Reading a nanobody interface on peptidyl-tRNA hydrolase

The surface of peptidyl-tRNA hydrolase that this nanobody covers is built around a helix and a neighboring strand. The helix displays a phenylalanine among acidic side chains, while the strand offers exposed backbone and an arginine. A second helix and a stretch of loop complete the site.

Target sequence: MKQAIVARTDLGMGQGKLAAQVAHAALSAYEDADERTRRAWKGEGQKKVVLKGSGESELFELADAAERAGLPNAVVRDAGHTQLEPGTVTALAVGPGEDDDVDRVTGDLSLY

Starting nanobody: QVQLQESGGGLVQAGGSLRLSCTTSGRFADPLEASWFRQAPGEEREFVGAIQKKSGRTYYADSVKGRFTISRDNAKNTFYLQMNSLKTEDTAVYYCAAWTRFSIIKVPVLFYWGQGTQVTVSS

Folding the sequences together gives this model.
Amino acid sequence: MKQAIVARTDLGMGQGKLAAQVAHAALSAYEDADERTRRAWKGEGQKKVVLKGSGESELFELADAAERAGLPNAVVRDAGHTQLEPGTVTALAVGPGEDDDVDRVTGDLSLY
Amino acid sequence: QVQLQESGGGLVQAGGSLRLSCTTSGRFADPLEASWFRQAPGEEREFVGAIQKKSGRTYYADSVKGRFTISRDNAKNTFYLQMNSLKTEDTAVYYCAAWTRFSIIKVPVLFYWGQGTQVTVSS
Repeated sequence: MKQAIVARTDLGMGQGKLAAQVAHAALSAYEDADERTRRAWKGEGQKKVVLKGSGESELFELADAAERAGLPNAVVRDAGHTQLEPGTVTALAVGPGEDDDVDRVTGDLSLY
Repeated sequence: QVQLQESGGGLVQAGGSLRLSCTTSGRFADPLEASWFRQAPGEEREFVGAIQKKSGRTYYADSVKGRFTISRDNAKNTFYLQMNSLKTEDTAVYYCAAWTRFSIIKVPVLFYWGQGTQVTVSS
């Protein structure tokens, strides 16, 4: 099982900001999963991959694809405590889910 | 085919309240996320807040947090912006917006804008 986190590369996020947004996405998509999926993913070590995203439109396309595939997913917006515009879409998490299922949604994206 | 129509704008005194409505229409109008933006004269359009369909999670700009509330009525295909404790700096054209699919199968998820509604807060 794995979770794929798509983080935008076009925003100029600093390392700390990127890390926080990735963490928000991971938690939010985990909360979207059912109890069995959450337990299984935690028991396997919570595998995550971070992928490059190019823009807000791409993230919402991937979110729609994840929803149609029945995968946990969450889009994250910045809360406005940073130099980014408040409400900026920063990241998407897909999963946790089976590796092949997650790859059908995000498998064409490059590692961050 | 997806259309967004705002209503409820107008003139209100500082400290007052106003509720904006946005009705979504179209064959497949079930937004992934619905949001409000605003634009004051001479300013860039700014994010006010959003509500996500799946989680019900809301996001707000710091300038409105605690004063504005977004809600959604799926039965009426309508979402709302409740604006309380209004300030003169809240004066702007308010736009509803949505990420939604135009067709189930063959059209990407796109971002749609409403026409805007004027809110004027007088002192």

Every structure and binding outcome here is computed, not measured. Residues are numbered sequentially along each chain, without an antibody numbering scheme.

In the starting model, the binder's CDR1 and CDR3 loops meet the helix bearing target Phe60. CDR2 reaches the strand at target Val75 and the second helix at target Glu31 and Asp32, and the framework contacts the loop around target His81 and Pro86. Each variant is made from the best design so far, the incumbent, and compared with it.

As a result of W99V, predicted affinity toward the target falls. Binder Trp99, in CDR3, hydrogen-bonds to target Glu56 and rests against Glu56, Ser57 and Phe60. Valine has neither the broad ring nor its hydrogen-bond donor, which plausibly explains the loss, although the variant yields no reliable pose to inspect.

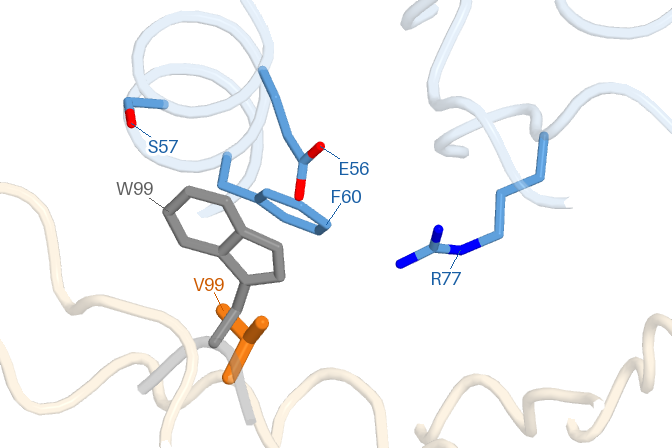
W99V, with the old side chain in gray, the new one in orange, and target Glu56, Ser57, Phe60 and Arg77 in blue. The close-ups each come from a single predicted structure, whose polar contacts are dashed; the text counts only contacts that most of the models share.

Predicted affinity after P108Y stands below that of the incumbent. Binder Pro108, also in CDR3, only grazes target Glu61, and the tyrosine version cannot be placed with confidence. So light a contact explains little. Proline restricts the backbone, so its value may lie in shaping the loop.

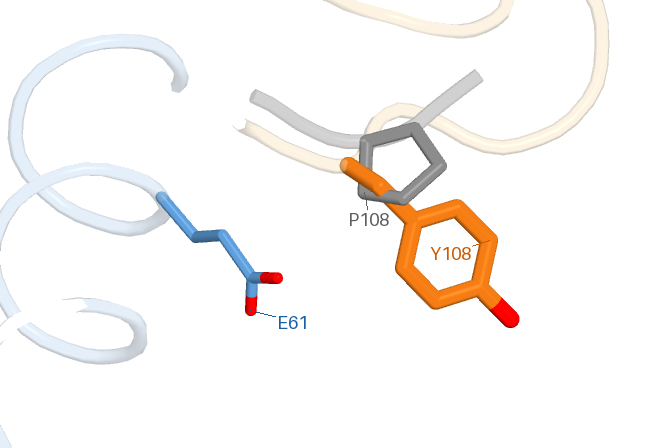
P108Y beside target Glu61.

Following E33D, the binder is expected to hold the target less tightly. Binder Glu33, in CDR1, lies against target Phe60 and Arg77 and forms a salt bridge with the arginine. Aspartate keeps the charge but is one carbon shorter. Its contacts are uncertain, but it may lack the reach this pairing needs.

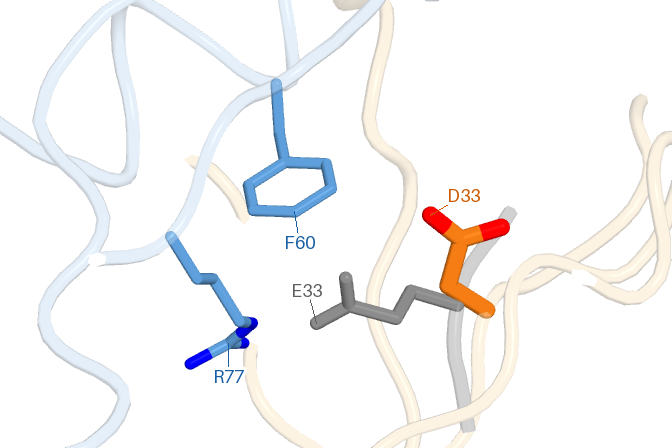
E33D laid onto the incumbent's pose, with target Phe60 and Arg77.

G56M is flagged as probably tighter than the incumbent in the prediction. Neither glycine nor methionine at this CDR2 position keeps a steady contact with the target, and nearby binder Lys54 loses its salt bridge to target Glu67. The contacts do not explain the gain, though replacing a flexible glycine might favor a useful loop shape. G56M is carried forward.

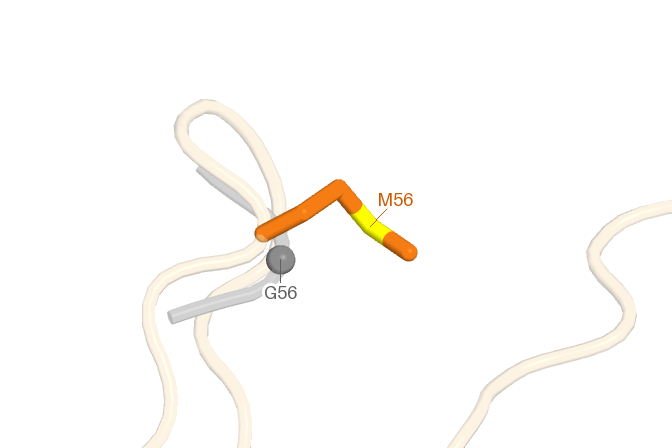
G56M, with no target residue close enough to be drawn.

For the K54H variant, the computed verdict is a severely impaired binder. In the incumbent, CDR2's Lys54 lies against target Asp32 and Glu67, with a salt bridge to Asp32. Histidine is shorter and mostly neutral, and no dependable pose emerges for it. In the loop as it stands, it may be unable to make up for the lost charge pair.

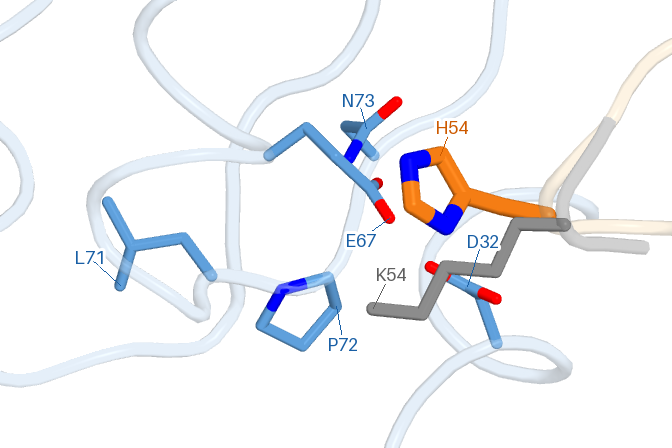
K54H laid onto the incumbent's pose, with target Asp32, Glu67, Leu71, Pro72 and Asn73.

The L32Y variant is one to drop, with far weaker predicted binding. Binder Leu32, in CDR1, nestles against target Phe60 and Asp64. Tyrosine is longer, more rigid and polar at the tip, so it may not fit so close to the helix. The model leaves its placement unresolved.

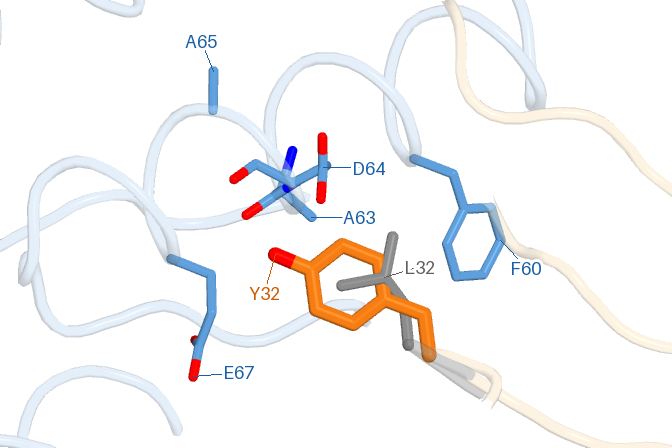
L32Y with target Phe60, Ala63, Asp64, Ala65 and Glu67.

As a result of V109R, much of the predicted affinity is lost. Binder Val109, in CDR3, sits against target Glu61 and Asp64, and its backbone hydrogen-bonds to Glu61. Arginine looks like a natural partner for those acids, yet the variant has no convincing docked arrangement. A compact fit probably matters more here than complementary charge.

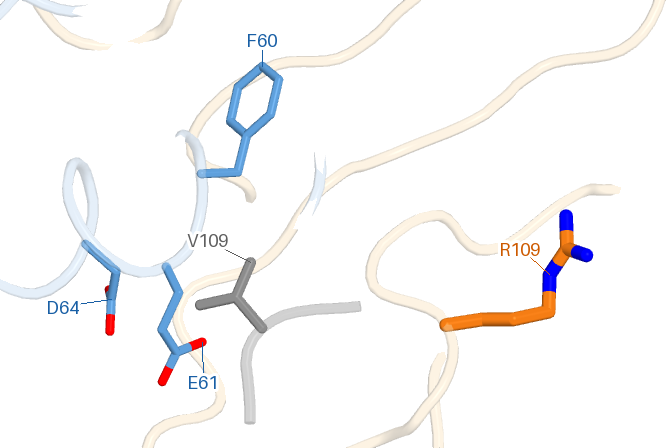
V109R laid onto the incumbent's pose, with target Phe60, Glu61 and Asp64.

Computed affinity after E33K stands far below that of the incumbent. The change replaces the binder's acidic partner for target Arg77 with a positive side chain. No trustworthy pose results, but in the old arrangement a salt bridge would give way to repulsion right beside target Phe60.

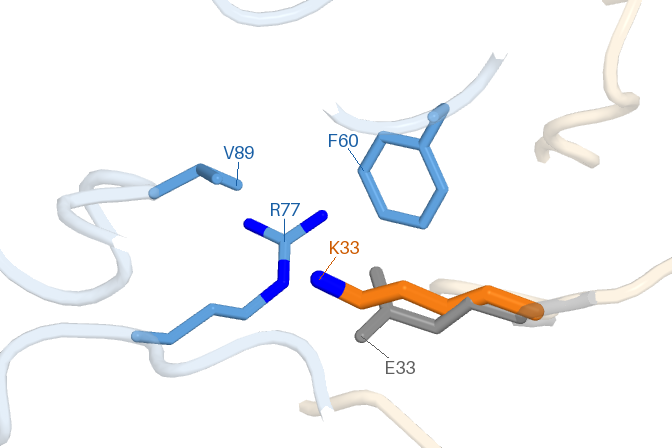
E33K laid onto the incumbent's pose, with target Phe60, Arg77 and Val89.

Following V109H, the binder is predicted to grip the target much less tightly. A polar ring replaces the small, branched side chain that rests on target Glu61 and Asp64, and the new contacts cannot be read reliably. Since mostly neutral histidine suffers as arginine does, size or shape is a likelier common cause than charge.

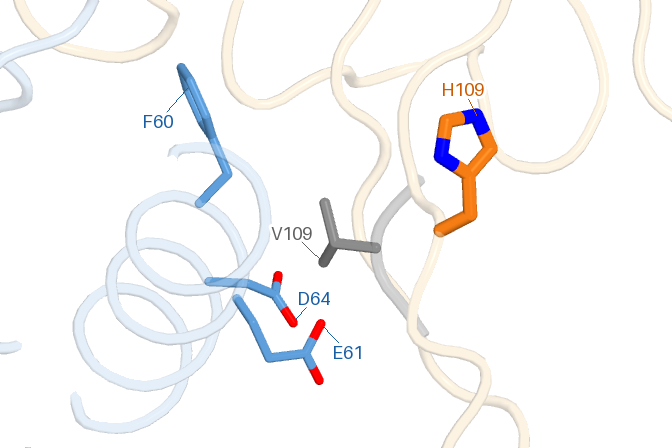
V109H laid onto the incumbent's pose, with target Phe60, Glu61 and Asp64.

The prediction flags R57S as probably far looser than the incumbent. Binder Arg57, in CDR2, leans on target Ser28 and forms a salt bridge with Glu31. Serine is uncharged and presumably too short to reach that helix, and the modelled complex becomes uncertain.

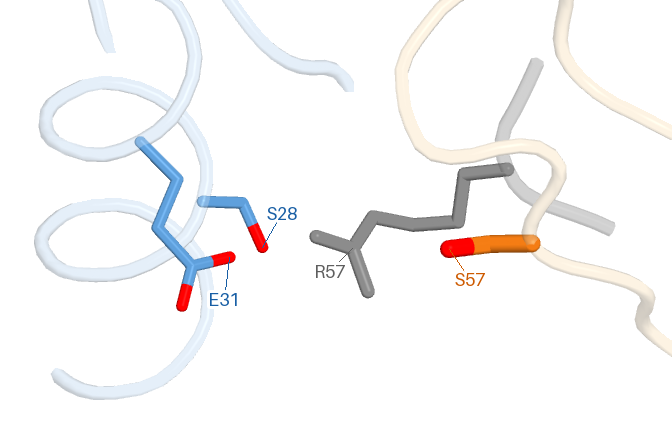
R57S with target Ser28 and Glu31.

For the R101N variant, the predicted verdict is a greatly impaired binder. Binder Arg101, in CDR3, forms a salt bridge with target Asp64 while sitting near the like-charged target Arg68. Asparagine removes both the attraction and the possible repulsion, and leaves no well-defined pose. The attraction appears to be worth more than the repulsion costs.

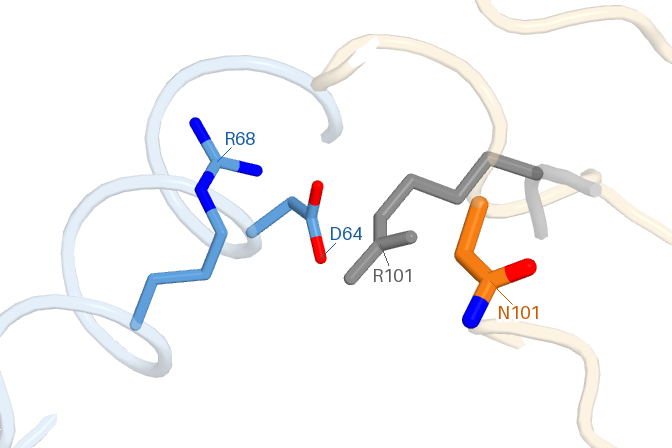
R101N with target Asp64 and Arg68.

The S55D variant is set aside, as its modelled binding is far worse. Binder Ser55, in CDR2, only brushes target Asp32. An aspartate here could put one negative charge beside another, or disturb the loop, but without a credible pose neither idea can be confirmed.

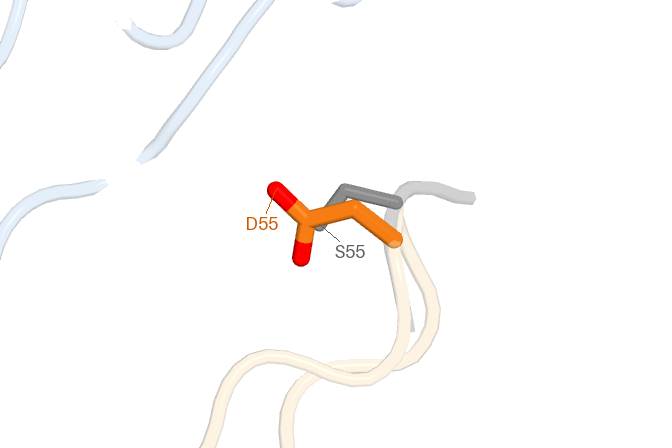
S55D, with no target residue near enough to be drawn.

As a result of K53Y, the binder gains predicted affinity. Its Lys53, in CDR2, makes only glancing contact with target Glu67, and the tyrosine has no steady target contact at all. Next door, however, binder Lys54 regains its salt bridge to Glu67. The benefit may therefore be indirect, through how the loop presents its other side chains. K53Y joins G56M in the incumbent.

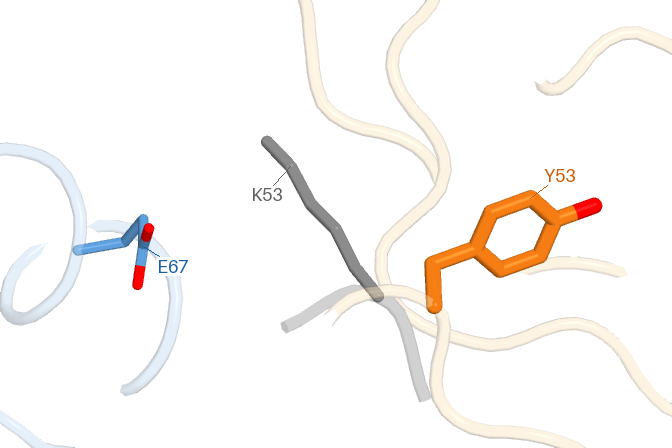
K53Y near target Glu67.

Modelled affinity after R57L stands far below that of the new incumbent. In that design, binder Arg57 still rests on target Ser28 but no longer has its salt bridge to Glu31. Leucine, like serine earlier, gives no secure placement. A lost salt bridge cannot account for both results, so arginine's length or its charge near an acidic surface may be what counts.

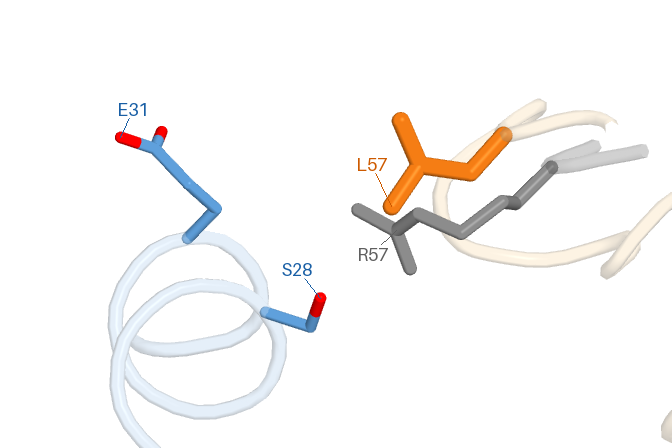
R57L with target Ser28 and Glu31.

Following R101M, the binder is expected to bind far more weakly. Its Arg101 now lies against target Asp64 as well as forming the salt bridge. Methionine keeps a long, flexible chain without the charge, and the model finds no firm binding mode. Together with R101N, this suggests that the charged tip is the important part.

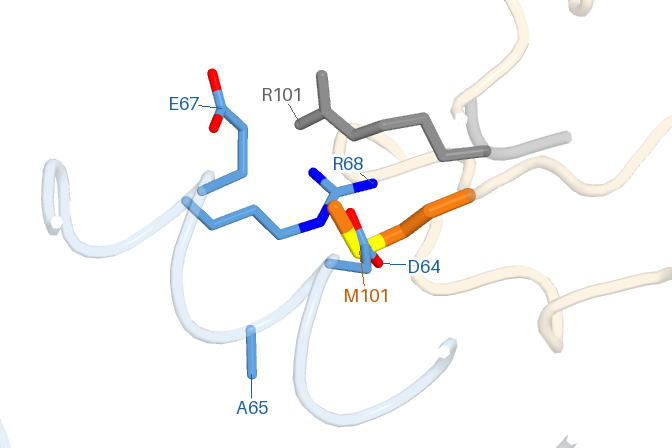
R101M laid onto the incumbent's pose, with target Asp64, Ala65, Glu67 and Arg68.

E33D, now made alongside K53Y and G56M, is flagged as probably far looser than the incumbent in the computed comparison. Binder Glu33 still meets target Phe60 and pairs with Arg77, and the aspartate version again cannot be positioned reliably. The CDR2 changes seem to do nothing to relax the need for reach in CDR1.

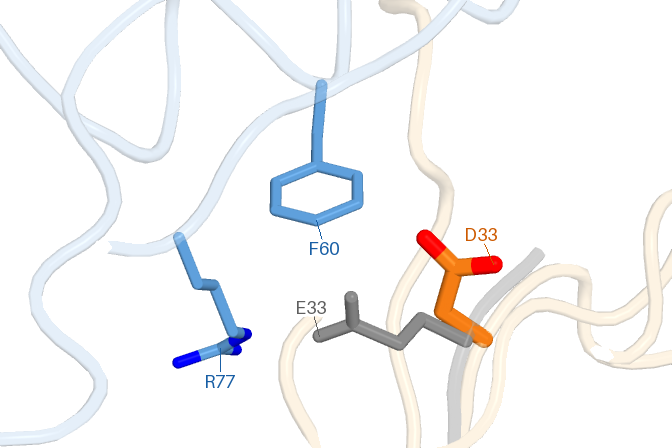
E33D laid onto the current incumbent's pose, with target Phe60 and Arg77.

For the S103Y variant, the modelled verdict is a badly impaired binder. Binder Ser103, in CDR3, scarcely meets target Arg68, and where the tyrosine would sit is unclear. The contacts offer no real explanation, although a bulky ring might crowd the loop or alter its shape.

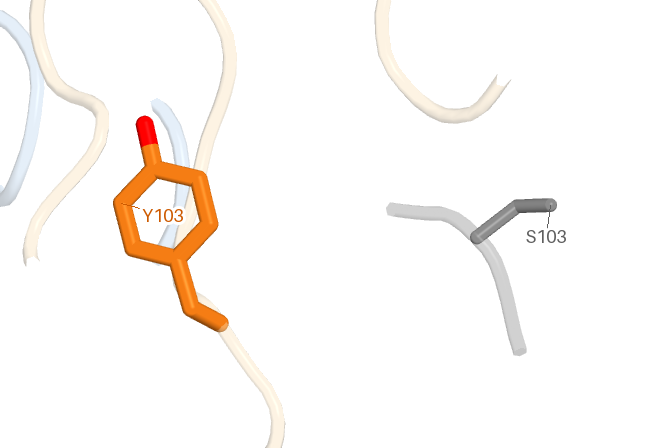
S103Y laid onto the incumbent's pose, with no target residue close enough to be drawn.

The E33Q variant is dropped, with much poorer predicted binding. Glutamine matches glutamate's length and could in principle still lie against target Phe60, but it cannot form a salt bridge with Arg77. No clear pose emerges. Read alongside aspartate and lysine, it suggests that binder position 33 needs length and negative charge together.

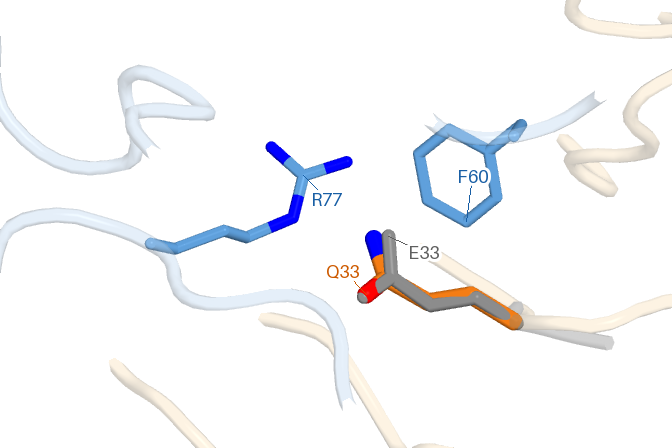
E33Q laid onto the incumbent's pose, with target Phe60 and Arg77.

As a result of K54H, this time made with Tyr53 beside it, predicted affinity rises. Binder Lys54 has salt bridges to target Asp32 and Glu67. Histidine gives these up, but hydrogen-bonds to Asp32, stays against Glu67, and reaches target Asn73, touching that residue and hydrogen-bonding to its backbone. Binder Tyr59 also gains contact with target Val76. The same change fares far worse with lysine at position 53, and K53Y is the only difference between the two backgrounds, so that neighbor plausibly lets the ring settle into place. K54H is kept.

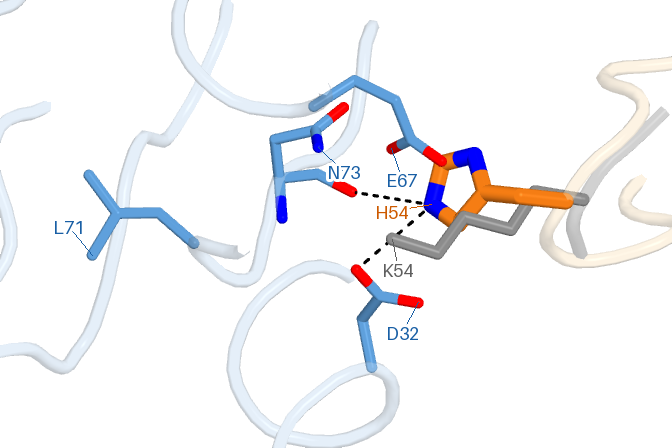
K54H with target Asp32, Glu67, Leu71 and Asn73.

The best design overall carries K53Y, K54H and G56M, all in CDR2. It is predicted to bind far better than the start, and its interface is modelled with confidence.

Final nanobody: QVQLQESGGGLVQAGGSLRLSCTTSGRFADPLEASWFRQAPGEEREFVGAIQYHSMRTYYADSVKGRFTISRDNAKNTFYLQMNSLKTEDTAVYYCAAWTRFSIIKVPVLFYWGQGTQVTVSS

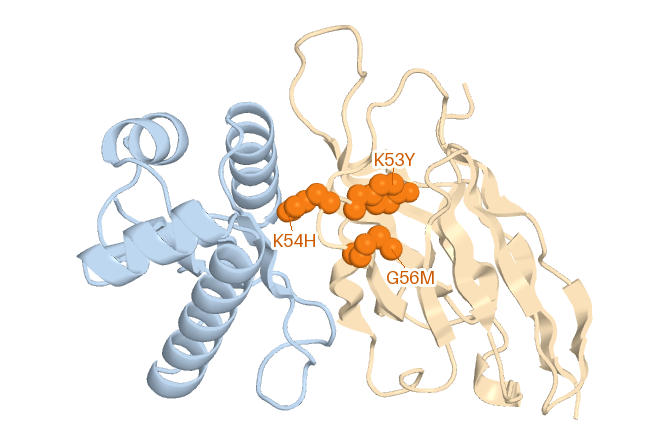
The whole final complex, with the target in pale blue, the binder in pale orange, and the side chains that differ from the start as orange spheres.

Along the target's Phe60 helix, the predictions favor closely fitted side chains: leucine at binder position 32, a large aromatic with a hydrogen-bond donor at 99, and compact valine at 109. They also favor specific charge pairs, binder Glu33 with target Arg77 and binder Arg101 with target Asp64. Binder Gln52 and Tyr59 hydrogen-bond to the backbone of target Val75, binder Phe47 covers target Arg77, Pro86 and Gly87, and binder Asp62 hydrogen-bonds to target His81, though no variant tests these positions.

In CDR2, the predictions favor keeping the long, positive Arg57 and placing histidine at 54 to link target Asp32 and Asn73, provided tyrosine occupies 53. Tyr53 and Met56 each help without a steady target contact, so the residues around a contact deserve attention too.

They disfavor shortening, neutralizing or reversing the acid at binder position 33, shrinking Trp99, and trading away the arginines at 57 and 101. They also count against an acid at 55 and the bulkier side chains tried at 32, 103, 108 and 109. Acidic as this surface is, the models suggest that it rewards a positive charge only where the side chain also fits.